The target is a bacterial hydrogenase maturation protease: MGRQGNRVLIIGYGNPGRLDDGLGPEFAARMEKLNLEGVTVDSNYQLAVEDAAAIAEHDFVIFADADTAGAEPFHFEAVVPRSHMSFSSHSISADALMAMAEDLLNSRAEAYMLGIRGYEFNQFGERISPKALENLDSALDFMKQALEDCNFENYVTRNTAENR

The starting binder is a nanobody (VHH): QVQLQESGGGLVQAGSSLRLACAATGSFDTIYEMGWYRQAPGKQRGMVAIIDRNGYAEYADSVKGRFTISRDNAKNTVYLQMNSLKPEDTATYYCHAMDVIIRGGRLSAFPYWGQGTQVTVSS

Modelled complex:
């Protein structure tokens, strides 16, 4: 829920037909059902240049995607606007997209990436694995808490060497 | 419509330098991103270096410290200075440009490719 007029855009992306690669769209679907004031939810197969217009209309953007190798249950980090190796008319990375929105549309949005740990990707299927569903539930609870004050910088995962 | 023309390729000895240039012509504003990709026989085309209209550059790990990308927005030209060339740098080098147009409040991206210029580095 946005506070003091904050406009939050959540974009969940990934392929629902490839098992845990559906985590982003599923996160978005569950967040949308909450019908939170000040929160706009979008779901795409992948990020595209066209998303820059919506980004420029919001104060905060939360990208949600499956993470194949990241920390369990998820990680949350700031997206720094900058050019990226992978860029096409139909596929763009989150950091490149934010740079484009800032440069071309004067966006002031602050963006964060919610990477939800998944496990099964390389098979057909619209089922998210049970372990990934547990991570999704944790990510949903986390995001509901973060949205109460929109101080997302305070929720960023610290970059620490973990041996545990 | 954008047309890209590469120049500066050739055959050189290992350790030598080359400078590639790519000029964009046609109907466009300032091109959002320009860059260089390369493809060796039997390999996929891969990014070498890209630079946006504000001068922010990114490089493939294999060329960091040896290659420098720059652009002249007034001429819509991108350059790749290639120093300390190695046989592994042998490839066809393609200029790439991504134009982004705002039309009715919507953004559309249009990619363009050059024809390629051959760089061959002998041992």

The site has two parts: a target loop running from S83 to S89, and a helical surface where the nonpolar V49, M100, L104 and L105 lie near the acidic D103. Both chains are numbered sequentially, without an antibody numbering scheme. Every structure and outcome here reflects a computer model's view of the interface, and none is a laboratory measurement.

## Candidate 1: R53T+A109W

In the starting binder, R53 in CDR2 forms a salt bridge with target D103, and A109 in CDR3 rests against target V49 and S89. What is the likely consequence of R53T+A109W for target engagement?

Prediction: Probably much weaker engagement. The starting design remains the running best.

The model cannot place this candidate reliably, so its contacts are unknown. Threonine gives up the charge pairing, and tryptophan may be too large for the space alanine occupies. Either substitution could be responsible.

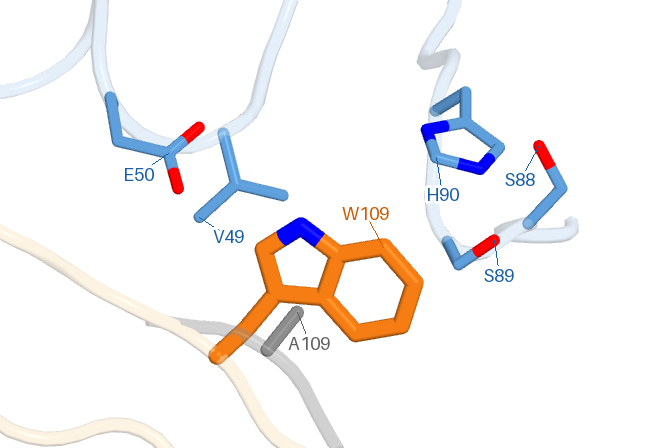
A109W beside target V49, S88 and S89, with the old side chain gray, the new one orange and target residues blue. Only one of the repeated predictions is pictured each time, with dashes for its possible hydrogen bonds; a bond that most other predictions lack is treated as absent in the text.

## Candidate 2: D52N

D52 in the binder's CDR2 makes a hydrogen bond to target S83. If we introduce D52N, should we expect the binder to improve?

Prediction: No, expect no meaningful change. The substitution is not kept.

N52 preserves the hydrogen bond and lies against S83, which suggests that a neutral amide can stand in for the acid. Elsewhere, binder E58, M98 and A109 lose their packing with target M85, S88 and S89, respectively, at no evident net cost.

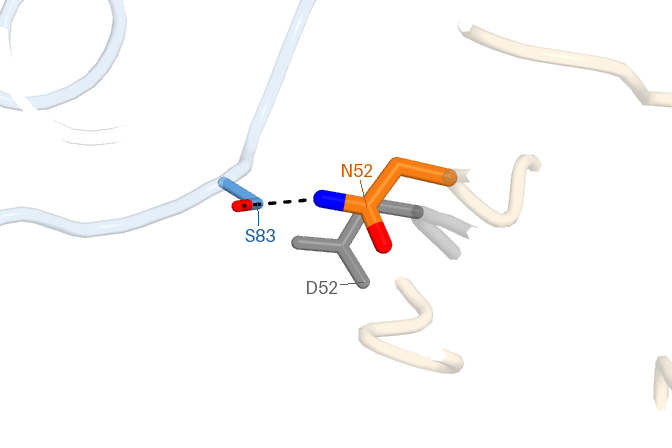
D52N next to target S83.

## Candidate 3: I102K

I102 in the binder's CDR3 makes nonpolar contact with target L104 and L105. How would you rate I102K: helps, hurts, or neutral?

Prediction: Helps. This candidate becomes the running best, and K102 is carried forward.

K102 still touches L105 and adds a hydrogen bond to the backbone of L104. Lysine plausibly suits this spot because its carbon chain can lie along a leucine while its amine reaches a backbone carbonyl. Binder Y32 also gains contact with target M85, and binder L107 with target L104, while binder E58 and A109 stop packing against target M85 and S89, respectively.

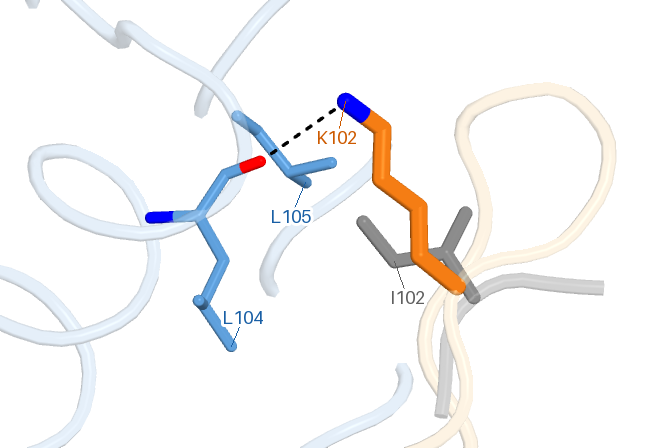
I102K with target L104 and L105.

## Candidate 4: L107W

L107 in the binder's CDR3 sits among target V49, A52, M100, L104 and L105. Is L107W expected to give the target a stronger partner than the running best?

Prediction: No, a far weaker one is expected. L107 stays.

No dependable bound structure emerges. Leucine appears to fill a nonpolar pocket between the helices, and the broad, rigid indole of tryptophan probably does not fit there, hydrophobic though it is.

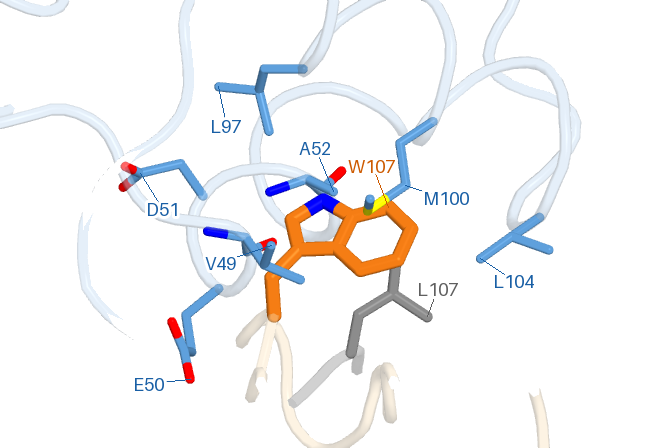
L107W laid onto the earlier design's pose, near target V49, A52, M100 and L104.

## Candidate 5: Y32L+E33Y

In the binder's CDR1, Y32 spans both parts of the site, touching target M85, F87, M100 and L104. Its neighbour E33 lies against target M85. Can Y32L+E33Y be made without an expected loss of binding?

Prediction: No, modelled binding drops sharply. Neither substitution is kept.

The candidate's position on the target is too uncertain to reveal contacts. Leucine may fail to cover the surface that an aromatic ring covers, or a new ring at position 33 may crowd the target loop. The pair does not separate these possibilities.

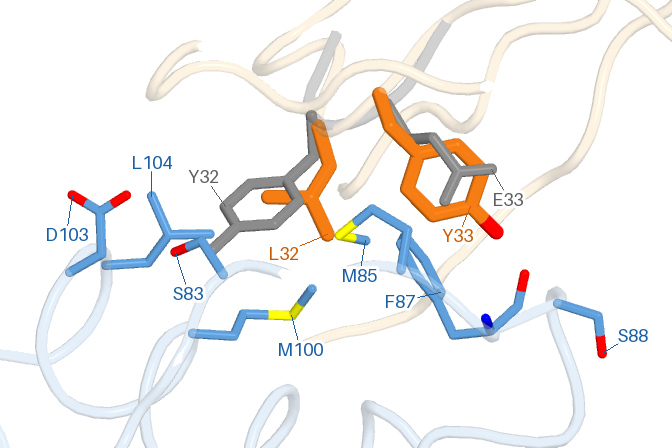
Y32L+E33Y overlaid on the earlier design's pose, with target M85, F87, M100 and L104.

## Candidate 6: D52L

Imagine a binder that differs from the running best only by D52L, replacing the CDR2 aspartate that hydrogen-bonds to target S83. How would its predicted affinity compare?

Prediction: Lower predicted affinity. D52 stays.

L52 touches target S83 and M85, but its side chain cannot make a hydrogen bond. The bond between binder N54 and target D103 disappears too. Since asparagine is tolerated, position 52 seems to need a polar group that bonds to S83 and perhaps steadies the rest of CDR2.

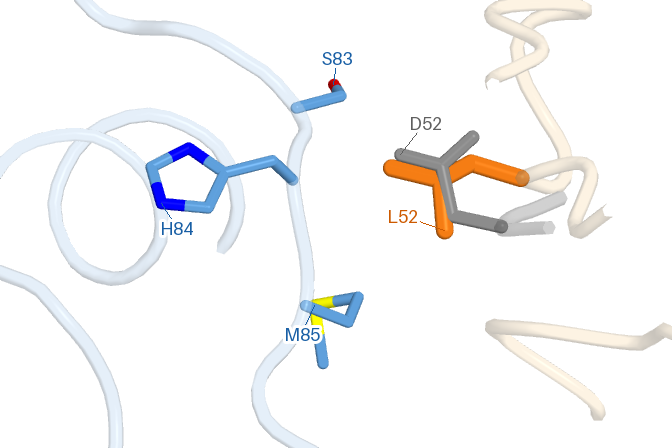
D52L beside target S83, H84 and M85.

## Candidate 7: Y32W+K102L

Binder Y32 in CDR1 contacts target M85, F87, M100 and L104. Binder K102 in CDR3 bonds to the backbone of target L104 and touches L105. What do you predict Y32W+K102L does to target engagement?

Prediction: Probably no change in engagement. The running best keeps Y32 and K102.

W32 lies on target A99, M100, D103 and L104, trading the loop for more of the helix. L102 retains the L105 contact without the backbone bond. A gain from tryptophan might offset the loss of lysine, but neither effect is isolated here.

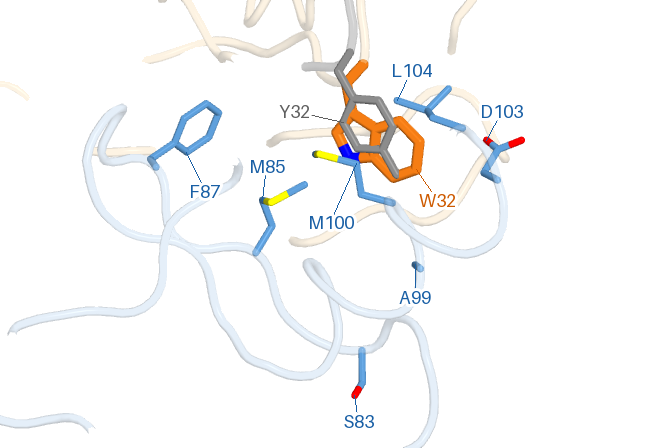
Y32W among target M85, F87, A99, M100, D103 and L104.

## Candidate 8: R106Y

R106 in the binder's CDR3 only grazes target A53. Should we expect an improvement from introducing R106Y?

Prediction: No, expect about the same result. R106 is retained.

Y106 settles against A53, and binder R53 gains packing with target D103. Position 106 probably lies at the rim of the interface, where covering a small alanine side chain adds little.

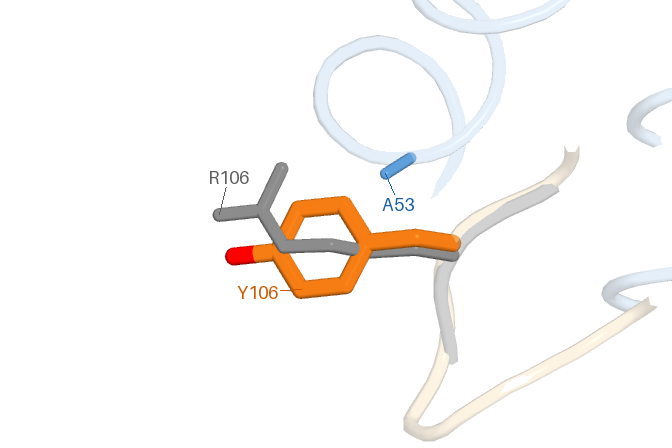
R106Y next to target A53.

## Candidate 9: L107H+A109Y

In the binder's CDR3, L107 occupies the pocket formed by target V49, A52, M100, L104 and L105, and A109 also touches V49. Does L107H+A109Y rate as helpful, harmful or neutral?

Prediction: Very harmful. The running best is unchanged.

The model settles on no trustworthy arrangement for the complex. Histidine brings a polar ring into nonpolar surroundings, while tyrosine adds considerable bulk beside V49. Either or both could disrupt the fit of CDR3.

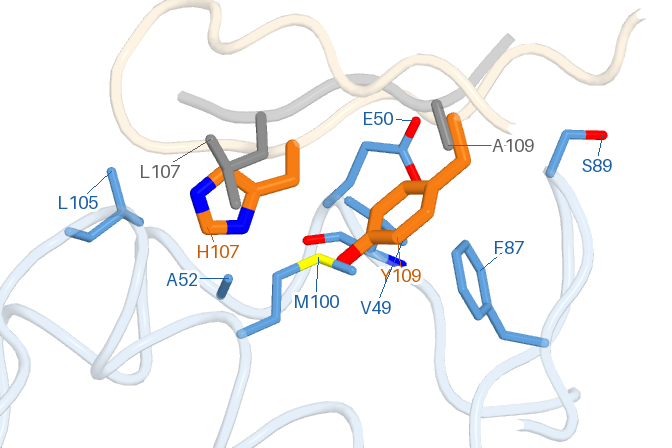
L107H+A109Y placed on the earlier design's pose, near target V49, A52, S89, M100 and L105.

## Candidate 10: D52S+P111H

Binder D52 in CDR2 hydrogen-bonds to target S83, and binder P111 in CDR3 rests on target S89, at the other end of the same target loop. Would D52S+P111H make a stronger predicted partner than the running best?

Prediction: No, it is computed to be a weaker one. Both substitutions are dropped.

S52 makes only marginal contact with S83, and H111 merely brushes target F87. As with D52L, binder N54 loses its bond to target D103. Serine is polar but may be too short to do the job of aspartate or asparagine, although replacing the rigid proline could also contribute.

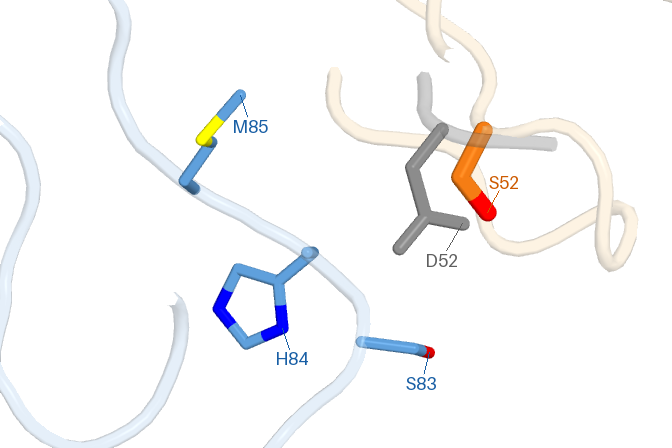
D52S with target S83, H84 and M85.

## Candidate 11: Y32F+N54Q

Binder Y32 in CDR1 lies across target M85, F87, M100 and L104, while binder N54 in CDR2 hydrogen-bonds to target D103. Is predicted binding safe with Y32F+N54Q?

Prediction: No, binding is expected to fall steeply. Y32 and N54 remain.

There is no reliable structure to explain the result. Phenylalanine lacks only a hydroxyl, and glutamine is only one methylene longer. The tolerance of W32 in candidate 7 suggests the hydroxyl is dispensable, which casts some suspicion on N54Q without establishing it as the cause.

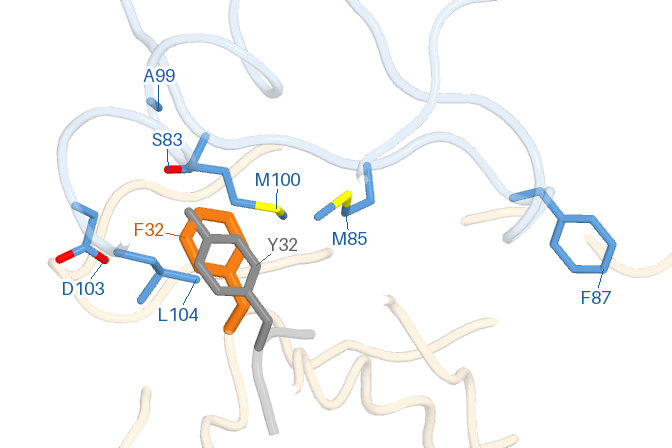
Y32F near target M85, F87, M100, D103 and L104.

## Candidate 12: Y56T+L107N

Binder Y56 in CDR2 leans on target S83 and H84, and binder L107 in CDR3 nestles among target V49, A52, M100, L104 and L105. Picture the running best with only Y56T+L107N added. How would its modelled affinity compare?

Prediction: Much lower modelled affinity. Neither substitution is carried forward.

New contacts cannot be assigned with confidence. Asparagine is close to leucine in size, but its amide would probably find few hydrogen-bond partners in that pocket. Removing the aromatic ring at position 56 may carry its own cost.

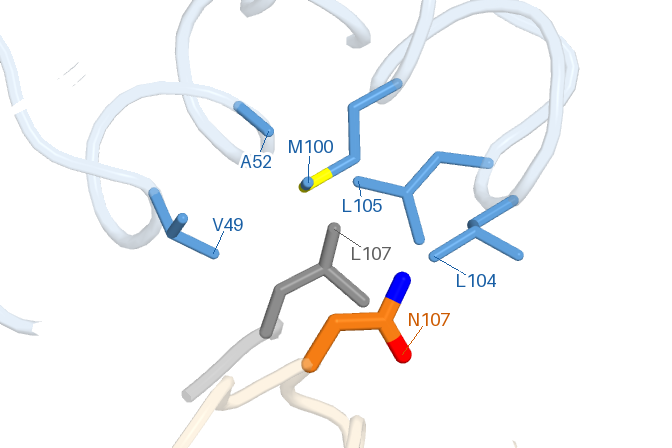
L107N laid onto the earlier design's pose, among target V49, A52, M100, L104 and L105.

## Candidate 13: I31L+E33Q

In the binder's CDR1, I31 has no consistent contact with the target, and E33 touches target M85. What consequence do you predict for target engagement with I31L+E33Q?

Prediction: Probably much stronger engagement. This becomes the running best, with both substitutions joining K102.

Q33 hydrogen-bonds to the backbone of target M85 and lies against F87. Binder I50 gains contact with target S86, while binder Y32 and Y56 let go of target M85 and S83, respectively.

Unlike a charged glutamate, glutamine can donate a hydrogen bond, and it is probably easier to bury beside a phenylalanine. That makes E33Q the more visible explanation. L31 still has no stable target contact, but it could help by shaping CDR1, so the gain belongs to the pair.

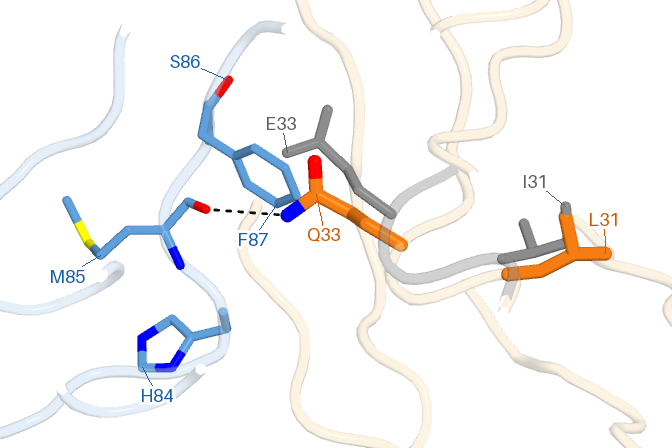
I31L+E33Q with target H84, M85, S86 and F87.

## Candidate 14: L107Y

Binder L107 in CDR3 still contacts target V49, A52, M100, L104 and L105. If we introduce L107Y, is an improvement likely?

Prediction: No, expect a large decline. L107 stays.

The model finds no convincing placement. As with tryptophan, an aromatic ring probably has the wrong shape for the pocket, and tyrosine also brings a hydroxyl that may be costly to bury.

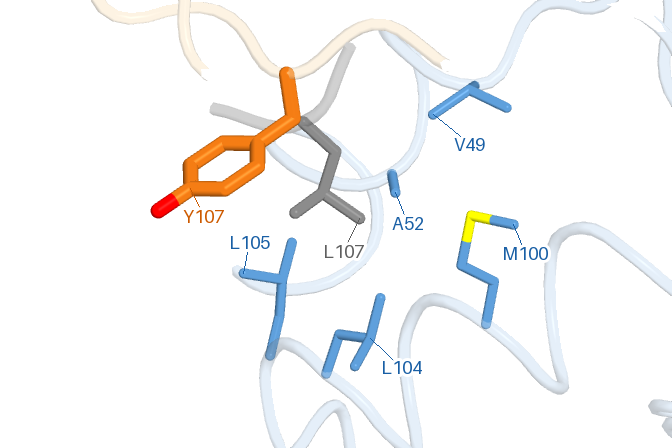
L107Y overlaid on the earlier design's pose, with target V49, A52, M100, L104 and L105.

## Candidate 15: M98F

M98 in the binder's CDR3 lies against target F87 and S88. Does M98F help, hurt, or make no difference?

Prediction: Hurts. The running best keeps M98.

F98 touches F87 but not S88. Binder Y32 and Q33 both lose contact with target F87, and Q33 loses its bond to the target M85 backbone, although binder Y56 regains target S83. The rigid ring may displace the target loop from CDR1, whereas flexible methionine can adapt to it.

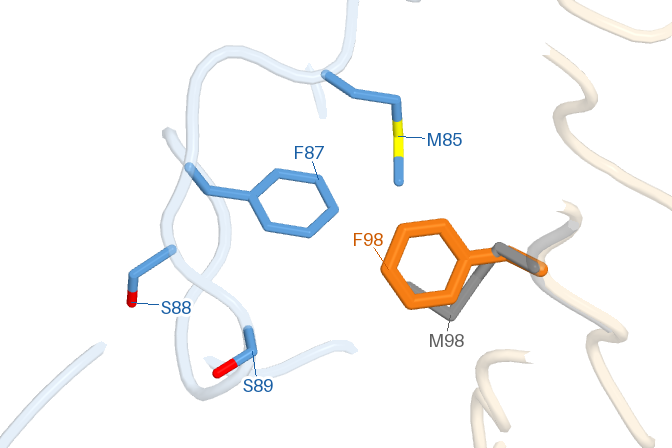
M98F beside target M85, F87, S88 and S89.

## The resulting design

The overall best is candidate 13, which carries I31L+E33Q+I102K. It is predicted to be far better than the starting binder, with moderate confidence in the modelled interface.

Its sequence is: QVQLQESGGGLVQAGSSLRLACAATGSFDTLYQMGWYRQAPGKQRGMVAIIDRNGYAEYADSVKGRFTISRDNAKNTVYLQMNSLKPEDTATYYCHAMDVIKRGGRLSAFPYWGQGTQVTVSS

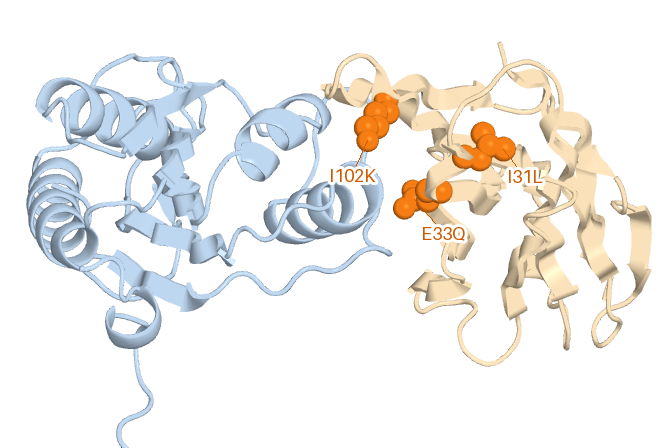
The whole final complex, with the target pale blue, the binder pale orange and the side chains of I31L+E33Q+I102K as orange spheres.

## What this target wants from a binder

On the target's helices, the predictions favor leucine at binder position 107, filling the pocket of V49, A52, M100, L104 and L105. They also favor lysine at 102, which reaches the target L104 backbone. Binder Y32 links this surface to the target loop. Tryptophan is tolerated there alongside K102L, but an aromatic ring is no guarantee, as Y32F+N54Q shows.

Along the target loop, the predictions favor well-placed hydrogen bonds: binder Q33, introduced together with L31, to the M85 backbone, and aspartate or asparagine at binder 52 to S83. Flexible methionine suits binder 98, beside target F87. Binder R53 and N54 engage target D103 and appear worth keeping, though neither is changed alone.

The clearest things to avoid are large aromatic rings at binder 107, phenylalanine at 98 and leucine at 52. Polar residues at 107, bulky ones at 109, Y32L+E33Y and D52S+P111H are also disfavored, with the caution that this evidence comes only from paired substitutions.